# Side-Chain Edits in a Nanobody Against a Putative Transcription Regulator

The target is a putative transcription regulator from *Clostridium*.

Target sequence: MFSLGVIIMAKLIENPKDMIFQSAKSIAKSKGIDKVNIRLVAKDCGIAVGTIYNYFPQKKDLIIAIIEDFWSGAFKEIRKHNAENKDFLAQVTSTYNCLSFYLSNFKENWIHQLSFLKADEKMAGRKKEDEYFENVYGIIVRAIENDPKISENIWDEEFTKEKFASFVFNNMLIMLRSDEKHIGFFIQCLKKILYSK

Starting nanobody (VHH), numbered sequentially along the chain: EVQLVESGGGTVQPGGSLRLSCEVSGTLFDINIMGWDRQAPGKQRELVATITSYGFTNYADSVKGRFAISRDKDKNTVYLEMNNLKPEDTAVYYCDVFNFDLASGRMTLSWGQGTQVTVSS

Predicted structure:
């Protein structure tokens, strides 16, 4: 027979992976994702470092788990808002607002750490013609193509959908890094570009 | 580059169970999230469940407690156990994978052709 205190302790013991992850996430939120480490998590959980290694063999595993949790939550909300919406500018707005909301849960905007990503030059081979992946730019290009209000005749050899998608994405990243909460001016600029006559 | 093949769909009576499988082939980066969407006739496509590479799950409110997502990293396979099925669960179910390479910044979202689930008496 278990008292309430024993039941609470038993549940904590029964889900150590989740306990470890929640501690790591809390540290990332309060101190920054770069401050997450195995020893600090072990101390916060009140468990041995060896126990953490059973679930997360390296620091990077905790960092990856935190990043995956961010994207899982963000994608759930983005897909919910964009399901039948063919308005490209509305999709840009909702995507930005969702990412901004999820990032606001962290002490430091960890999206800055993506700026340290380097292309793997050894893996850079010839681009296949049919390797147009659903990368971020490809997602944006498809959203442009699906919006019937965007005329096909505004695109040319210099003003391509791909360059425009890159422009939109890079400016979204800049605004996310700058702690800007609204993208109204940017959307008005895009509206003038896409719908101006 | 990533291919997904769903299986396990079919027709069941209300209260029945099905197990969907999705075999994923191709390159998965360190950041990869697998999941299931569904689309009923005349309805919006909706997220059903997701699972991270470390096994953390997320569910739509409409399926919580009835559906369970899991994955087998050795087989690159994701499963959806669907229990206590209701007529409103009738839909085409799509497996998807979000794949993100931190080194290059490349992101992809891929999905399969879907498998039909029909719940009818």
């Amino acid at each position: 027979m278990f008292s309430l205190g024993v039941i609470i302790m038993a549940k904590l013991i029964e889900n150590p992976k989740d306990m470890i992850f929640q501690s790591a996430k809390s540290i990332a939120k309060s101190k920054g994702i770069d401050k997450v480490n195995i020893r600090l998590v072990a101390k916060d959980c009140g468990i041995a470092v060896g126990t953490i290694y059973n679930y997360f063999p390296q620091k990077k595993d905790l960092i990856i788990a935190i990043i995956e949790d961010f994207w899982s939550g963000a994608f759930k909300e983005i897909r919910k808002h964009n399901a039948e919406n063919k308005d490209f500018l509305a999709q840009v707005t909702s995507t930005y607002n969702c990412l901004s909301f999820y990032l606001s849960n962290f002490k430091e905007n960890w999206i800055h750490q993506l700026s340290f990503l380097k292309a793997d030059e050894k893996m850079a081979g010839r681009k296949k013609e049919d390797e147009y992946f659903e990368n971020v730019y490809g997602i944006i290009v498809r959203a442009i193509e699906n919006d019937p209000k965007i005329s096909e005749n505004i695109w040319d050899e210099e003003f391509t959908k791909e360059k425009f998608a890159s422009f939109v994405f890079n400016n979204m990243l800049i605004m996310l890094r700058s702690d800007e909460k609204h993208i109204g001016f940017f959307i008005q600029c895009l509206k003038k570009i896409l719908y101006s006559k | 580059e990533v291919q997904l093949v769903e299986s396990g769909g079919g027709t069941v009576q209300p209260g029945g169970s099905l197990r969907l499988s999705c075999e994923v082939s191709g390159t998965l980066f360190d950041i990869n999230i697998m999941g299931w969407d569904r689309q009923a006739p005349g309805k919006q496509r909706e997220l059903v469940a997701t699972i991270t590479s470390y096994g953390f799950t997320n569910y739509a409110d409409s399926v919580k407690g009835r559906f369970a997502i899991s994955r087998d990293k050795d087989k690159n396979t994701v499963y959806l156990e669907m229990n206590n099925l209701k007529p409103e669960d009738t839909a085409v179910y799509y497996c998807d994978v979000f794949n993100f390479d931190l080194a290059s910044g490349r992101m992809t979202l891929s999905w399969g052709q879907g498998t039909q689930v029909t719940v009818s008496s």

Nothing here was tested at the bench: the structures and every effect on binding are a model's predictions.

## CDR2 and CDR1 near Ile64 and Glu68

The first mutant carries p.Tyr54Leu + p.Phe56Ile in CDR2 and p.Arg106Tyr in CDR3. Its predicted affinity falls sharply, so the starting nanobody remains the working design. There, Tyr54 lies against the target's Phe56, Asp61, Ile64 and Ala65 and hydrogen-bonds to Asp61, while its backbone hydrogen-bonds to Lys17. The binder's Phe56 covers the target's Lys17, Phe21 and Phe56; Arg106 has no lasting contact. The model cannot place the mutant reliably, so its new contacts are unknown. Losing two aromatic rings may contribute, but the edits came together and none can be singled out.

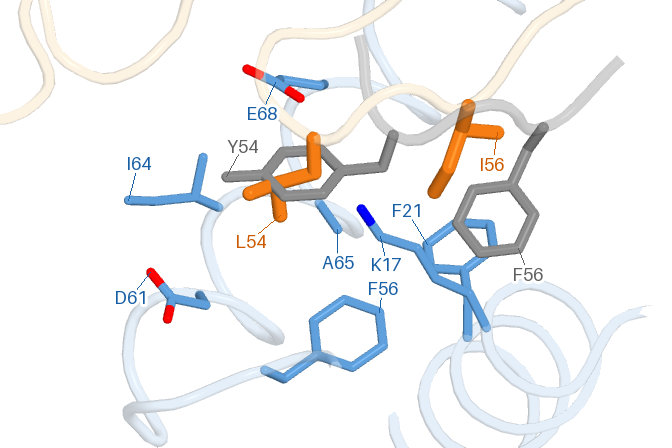
Close-up of p.Tyr54Leu + p.Phe56Ile, with old side chains gray, new ones orange and target residues, including Lys17, Phe21 and Asp61, blue. These views use one predicted model apiece and draw its polar contacts as dashes; only those that persist from model to model count as bonds in the text.

The next mutant has a single CDR1 edit, p.Ile31Lys. The predicted effect is strongly negative, and the edit is dropped. In the working design, Ile31 nestles against the target's Ile64, Ile67 and Glu68. No trustworthy placement emerges for the lysine version. A likely reason is that a charged side chain is poorly suited to the two isoleucines, even with Glu68 close by.

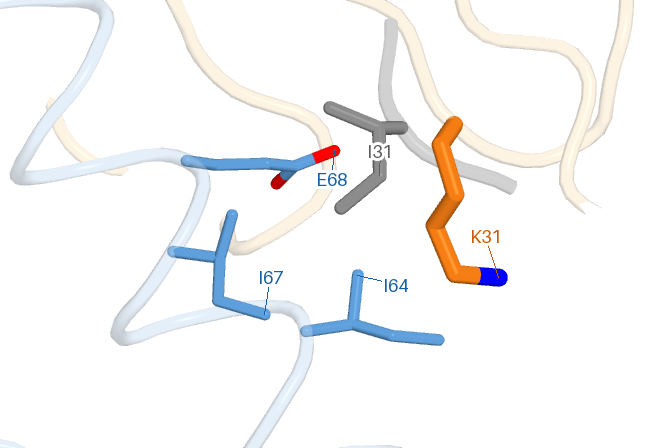
Close-up of p.Ile31Lys near the target's Ile64, Ile67 and Glu68, with the mutant laid onto the earlier design's pose.

## CDR3 near Trp71 and CDR1 near Ile64

In CDR3, p.Phe100Leu is tried alone. The modelled interface improves, and this mutant becomes the working design. Phe100 sits against the target's Leu114; Leu100 rests on Trp71 instead, and the binder's Trp111 gains contact with Arg142. Perhaps the smaller side chain, still greasy, is easier to accommodate beside Trp71.

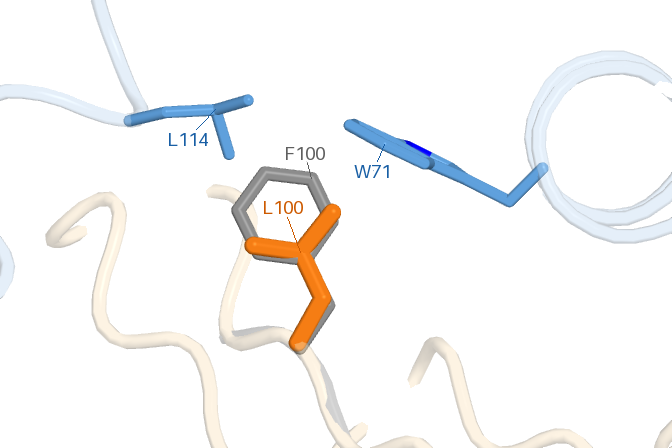
Close-up of p.Phe100Leu near the target's Trp71 and Leu114, with the old binder laid onto the new pose.

Position 31 returns with p.Ile31Thr. This mutant is expected to be a weaker binder, and the working design stands. Ile31 touches the target's Ile64, Ile67 and Glu68, whereas Thr31 keeps only Glu68. Neighbouring Asp30 also loses its contact with Ile64. Threonine is smaller and more polar than isoleucine, which probably leaves the greasy patch less well covered.

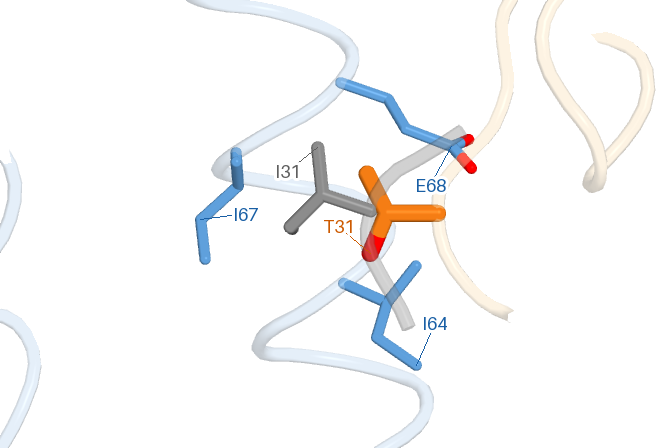
Close-up of p.Ile31Thr near the target's Ile64, Ile67 and Glu68.

## CDR3 near Glu134 and Ile139

The edit p.Thr108Ser, late in CDR3, leaves predicted affinity essentially unchanged and is not carried forward. Thr108 has no lasting contact with the target, and Ser108 only grazes Glu134 and Asn135. Swapping one small hydroxyl side chain for another would be expected to matter little here.

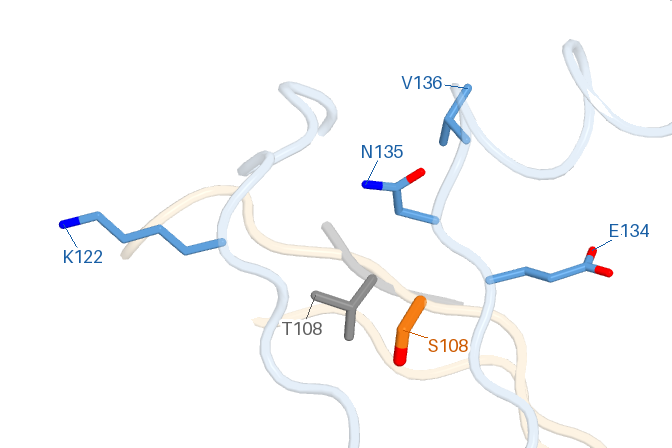
Close-up of p.Thr108Ser near the target's Glu134 and Asn135.

One residue along, the mutant p.Leu109Phe is made. The modelled interaction gets stronger, and the edit joins the working design. Leu109 meets only the target's Ile139; Phe109 meets Phe75, Val136 and Ile139, and its backbone hydrogen-bonds to Asn135. The binder also settles somewhat differently: Leu100 reaches Phe116 and the backbone of Leu102 hydrogen-bonds to Ser115, though Trp111 loses Arg142. The larger aromatic side chain plausibly covers more of this greasy surface.

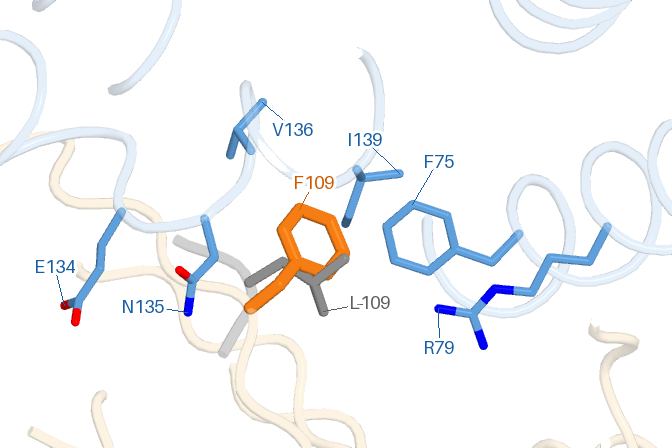
Close-up of p.Leu109Phe near the target's Phe75, Asn135, Val136 and Ile139.

## CDR2 at Glu68 and CDR3 near Tyr132

In CDR2, p.Ser53Ala removes a hydroxyl. Predicted affinity drops by a wide margin, and the working design is kept. Ser53 hydrogen-bonds to the target's Glu68 through both its backbone and its side chain; Ala53 retains only the backbone bond. The pose moves too, with contacts lost at Ser115, Tyr132 and Asn135. The missing side-chain hydrogen bond probably contributes.

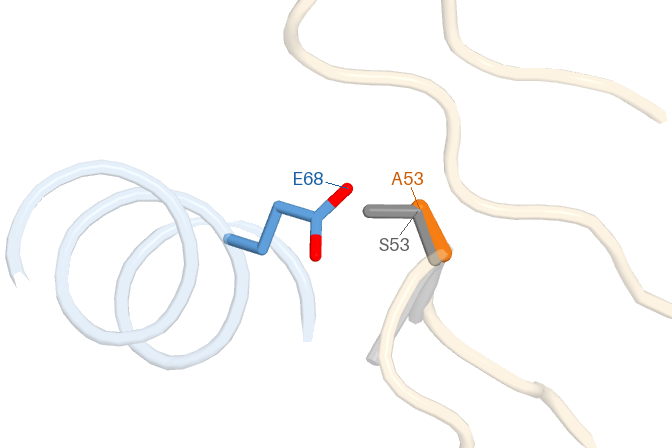
Close-up of p.Ser53Ala at the target's Glu68.

The mutant p.Arg106Thr alters CDR3. The modelled interaction is about as strong as before, and the working design does not change. Arg106 lies along the target's Tyr132, while Thr106 makes no lasting contact. Gln44 also loses Lys86, and Leu100 loses Phe116. The contacts alone do not explain why so little changes, although the arginine's contact seems dispensable.

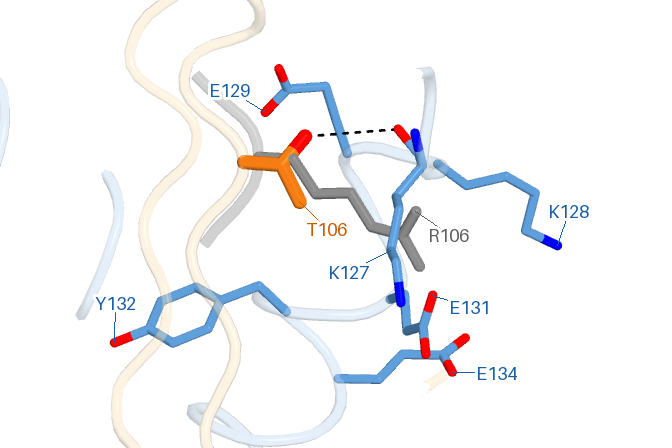
Close-up of p.Arg106Thr near the target's Tyr132.

At position 53 again, the edit is p.Ser53Gly. The modelled interface deteriorates, and the serine stays. As with alanine, the backbone bond to Glu68 survives and the side-chain one goes. Leu100 loses Phe116, Leu102 loses Ser115 and Met107 loses Val136, while Tyr54 gains Glu68 and Trp111 gains Arg142. Loss of the hydroxyl fits both results, but the contacts do not show why glycine's predicted loss is the smaller.

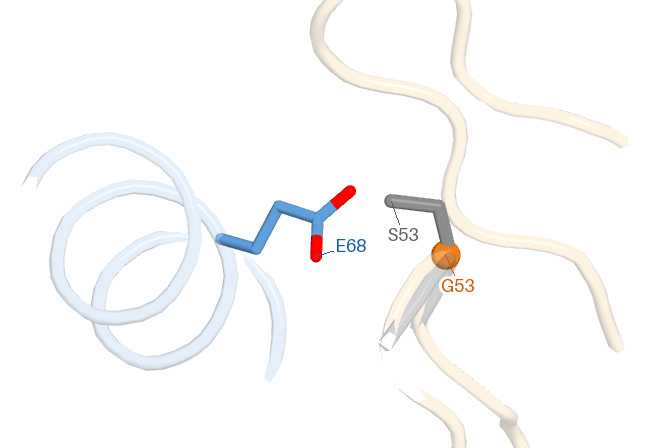
Close-up of p.Ser53Gly at the target's Glu68.

The CDR3 edit p.Met107Ser comes next. Predicted affinity falls, and methionine remains. Met107 lies against the target's Phe133, Val136 and Phe169 and shares a backbone-to-backbone hydrogen bond with Tyr132; Ser107 makes only light contact in this area. Serine is probably too short and polar to replace methionine among these greasy side chains.

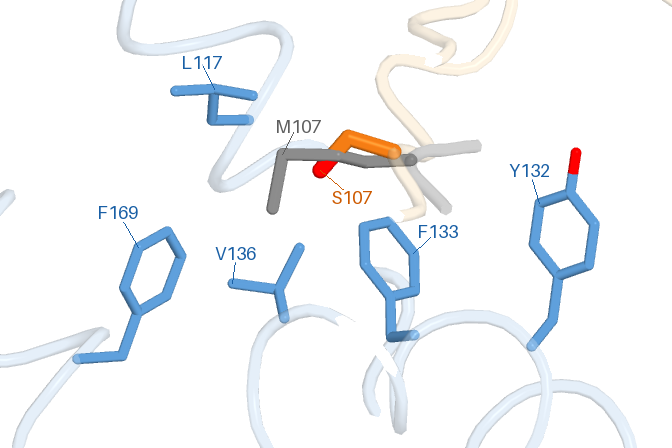
Close-up of p.Met107Ser near the target's Tyr132, Phe133, Val136 and Phe169.

## CDR2 at Asp61 and CDR3 near Ser115

The mutant p.Tyr54Arg changes CDR2 by itself. It is expected to be a much weaker binder, and the edit is not kept. Arg54 forms a salt bridge with the target's Asp61, still touches Ile64 and Ala65, and keeps the backbone hydrogen bond to Lys17. What disappears is the contact with the target's Phe56, along with Asn58's hydrogen bond to Ser72. Arginine has no aromatic ring to set against Phe56, and the new salt bridge apparently does not compensate.

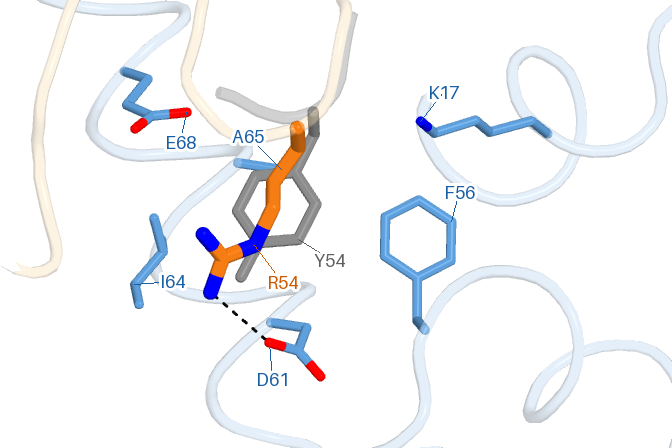
Close-up of p.Tyr54Arg near the target's Lys17, Phe56, Asp61 and Ile64.

In CDR3, p.Leu102Val shortens a side chain. The predicted effect is negative, and leucine stays. The backbone of Leu102 hydrogen-bonds to the target's Ser115; with Val102 that bond is gone, leaving a light touch on Gln113. Ile31 loses Ile64, and Leu100 loses Phe116. The smaller side chain may support this part of the loop less well.

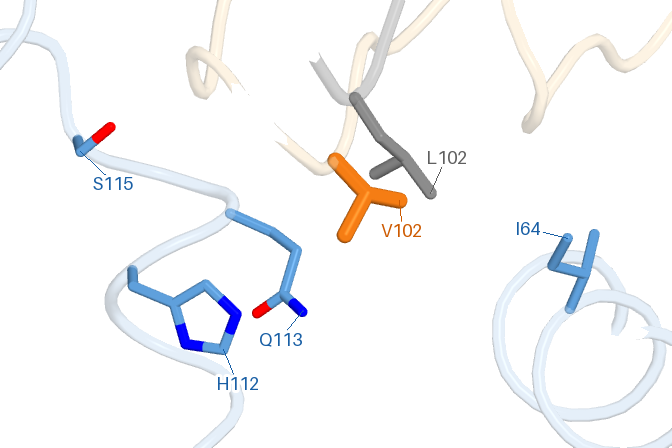
Close-up of p.Leu102Val near the target's Gln113 and Ser115.

The same loop then takes p.Leu102Met + p.Ser104Asp + p.Thr108Lys. The modelled interface improves, and all three edits enter the working design. Met102 rests on the target's Ile64, and the backbone bond to Ser115 now comes from Asp101. Asp104, replacing a serine that lightly touched Ala119 and Tyr132, forms a salt bridge with Lys127. Lys108 forms another with Glu134, where Thr108 had no lasting contact. The paired opposite charges likely help, but the edits' separate contributions are unknown.

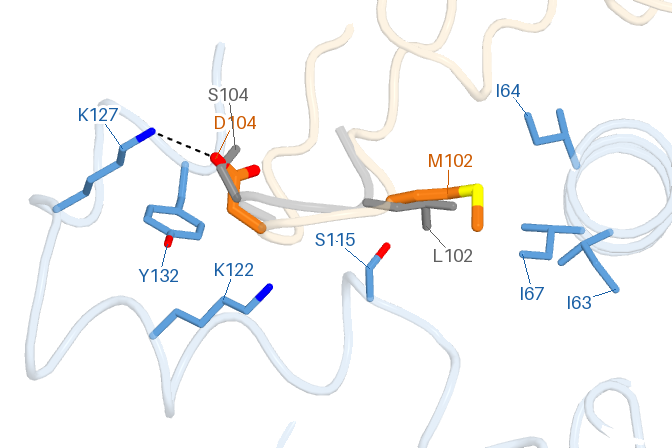
Close-up of p.Leu102Met + p.Ser104Asp near the target's Ile64, Ser115 and Lys127.

## CDR1, CDR2 and CDR3 in combination

One mutant spans all three loops: p.Ile31Lys + p.Tyr59Leu + p.Lys108Met. Predicted affinity falls steeply, and the working design is unchanged. Lys31 touches the target's Ile64 but loses Ile67 and Glu68. Leu59 lacks the backbone hydrogen bond Tyr59 made to Lys76, and Met108 trades the Glu134 salt bridge for contact with Asn135. The pose shifts as well. Lys31 was also strongly unfavorable alone in an earlier background, so it probably contributes; the other two edits cannot be judged separately.

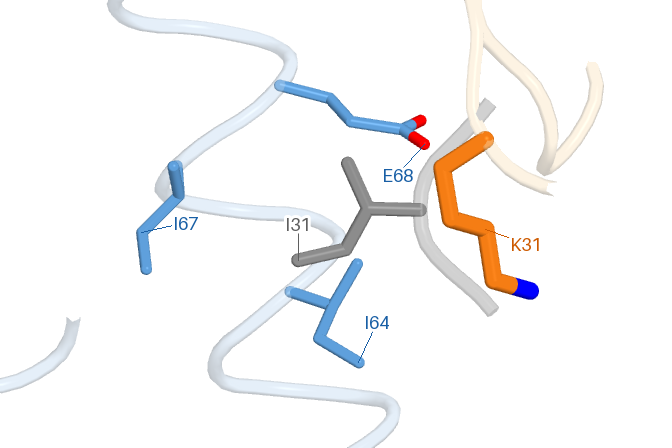
Close-up of p.Ile31Lys from the triple mutant, near the target's Ile64, Ile67 and Glu68.

Another mutant combines p.Asp96Trp + p.Leu100Phe + p.Met107Tyr, all in CDR3. The modelled interaction becomes far weaker, and none of the edits is kept. In the working design, Asp96 forms a salt bridge with the target's Arg79, Leu100 meets Trp71 and Phe116, and Met107 meets those two plus Phe133 and Val136. The mutant has no dependable modelled placement. Losing the charge that pairs with Arg79 may matter, but the edits were not separated.

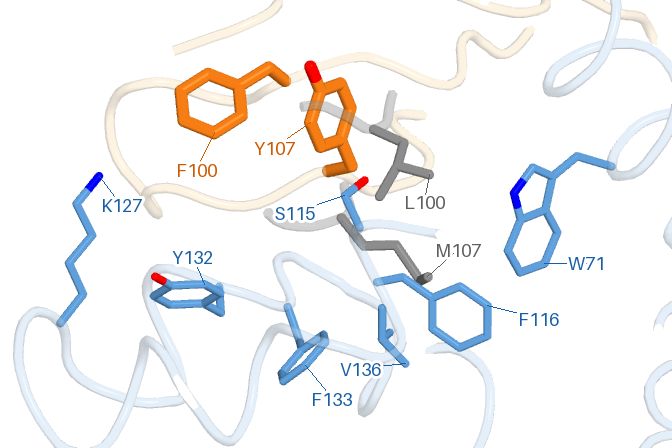
Close-up of p.Leu100Phe + p.Met107Tyr near the target's Trp71, Phe116, Phe133 and Val136, with the mutant laid onto the earlier design's pose.

## The resulting design

The overall best is the working design carrying p.Phe100Leu + p.Leu102Met + p.Ser104Asp + p.Thr108Lys + p.Leu109Phe. It is expected to be a much stronger binder than the starting nanobody, though whether it binds in reality is unknown.

Final sequence: EVQLVESGGGTVQPGGSLRLSCEVSGTLFDINIMGWDRQAPGKQRELVATITSYGFTNYADSVKGRFAISRDKDKNTVYLEMNNLKPEDTAVYYCDVFNLDMADGRMKFSWGQGTQVTVSS

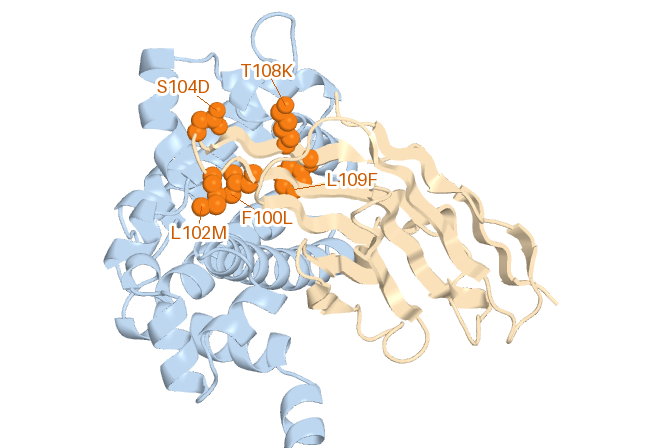
The whole final complex, with the target pale blue, the binder pale orange and the side chains that differ from the start shown as orange spheres.

## What this target wants from a binder

In CDR1, the predictions favor a greasy side chain at position 31, against the target's Ile64 and Ile67; threonine is predicted to be worse and lysine much worse. In CDR2, they favor serine at 53, whose side chain hydrogen-bonds to Glu68, and tyrosine at 54, which combines aromatic contact with a hydrogen bond to Asp61. An aromatic residue at 56 looks sensible, but was challenged only alongside other edits.

In CDR3, the predictions favor leucine over phenylalanine at 100, methionine over serine at 107, and phenylalanine over leucine at 109. Position 102 prefers leucine to valine; methionine there did well only in company. Asp104 and Lys108 suit Lys127 and Glu134 by charge, though their individual value is unproven. Position 106 tolerates threonine.

The predictions advise against positive charge at 31 or 54, removing the hydroxyl at 53, or putting a small polar residue at 107. Keeping Asp96 opposite Arg79 is prudent, although its role was never isolated.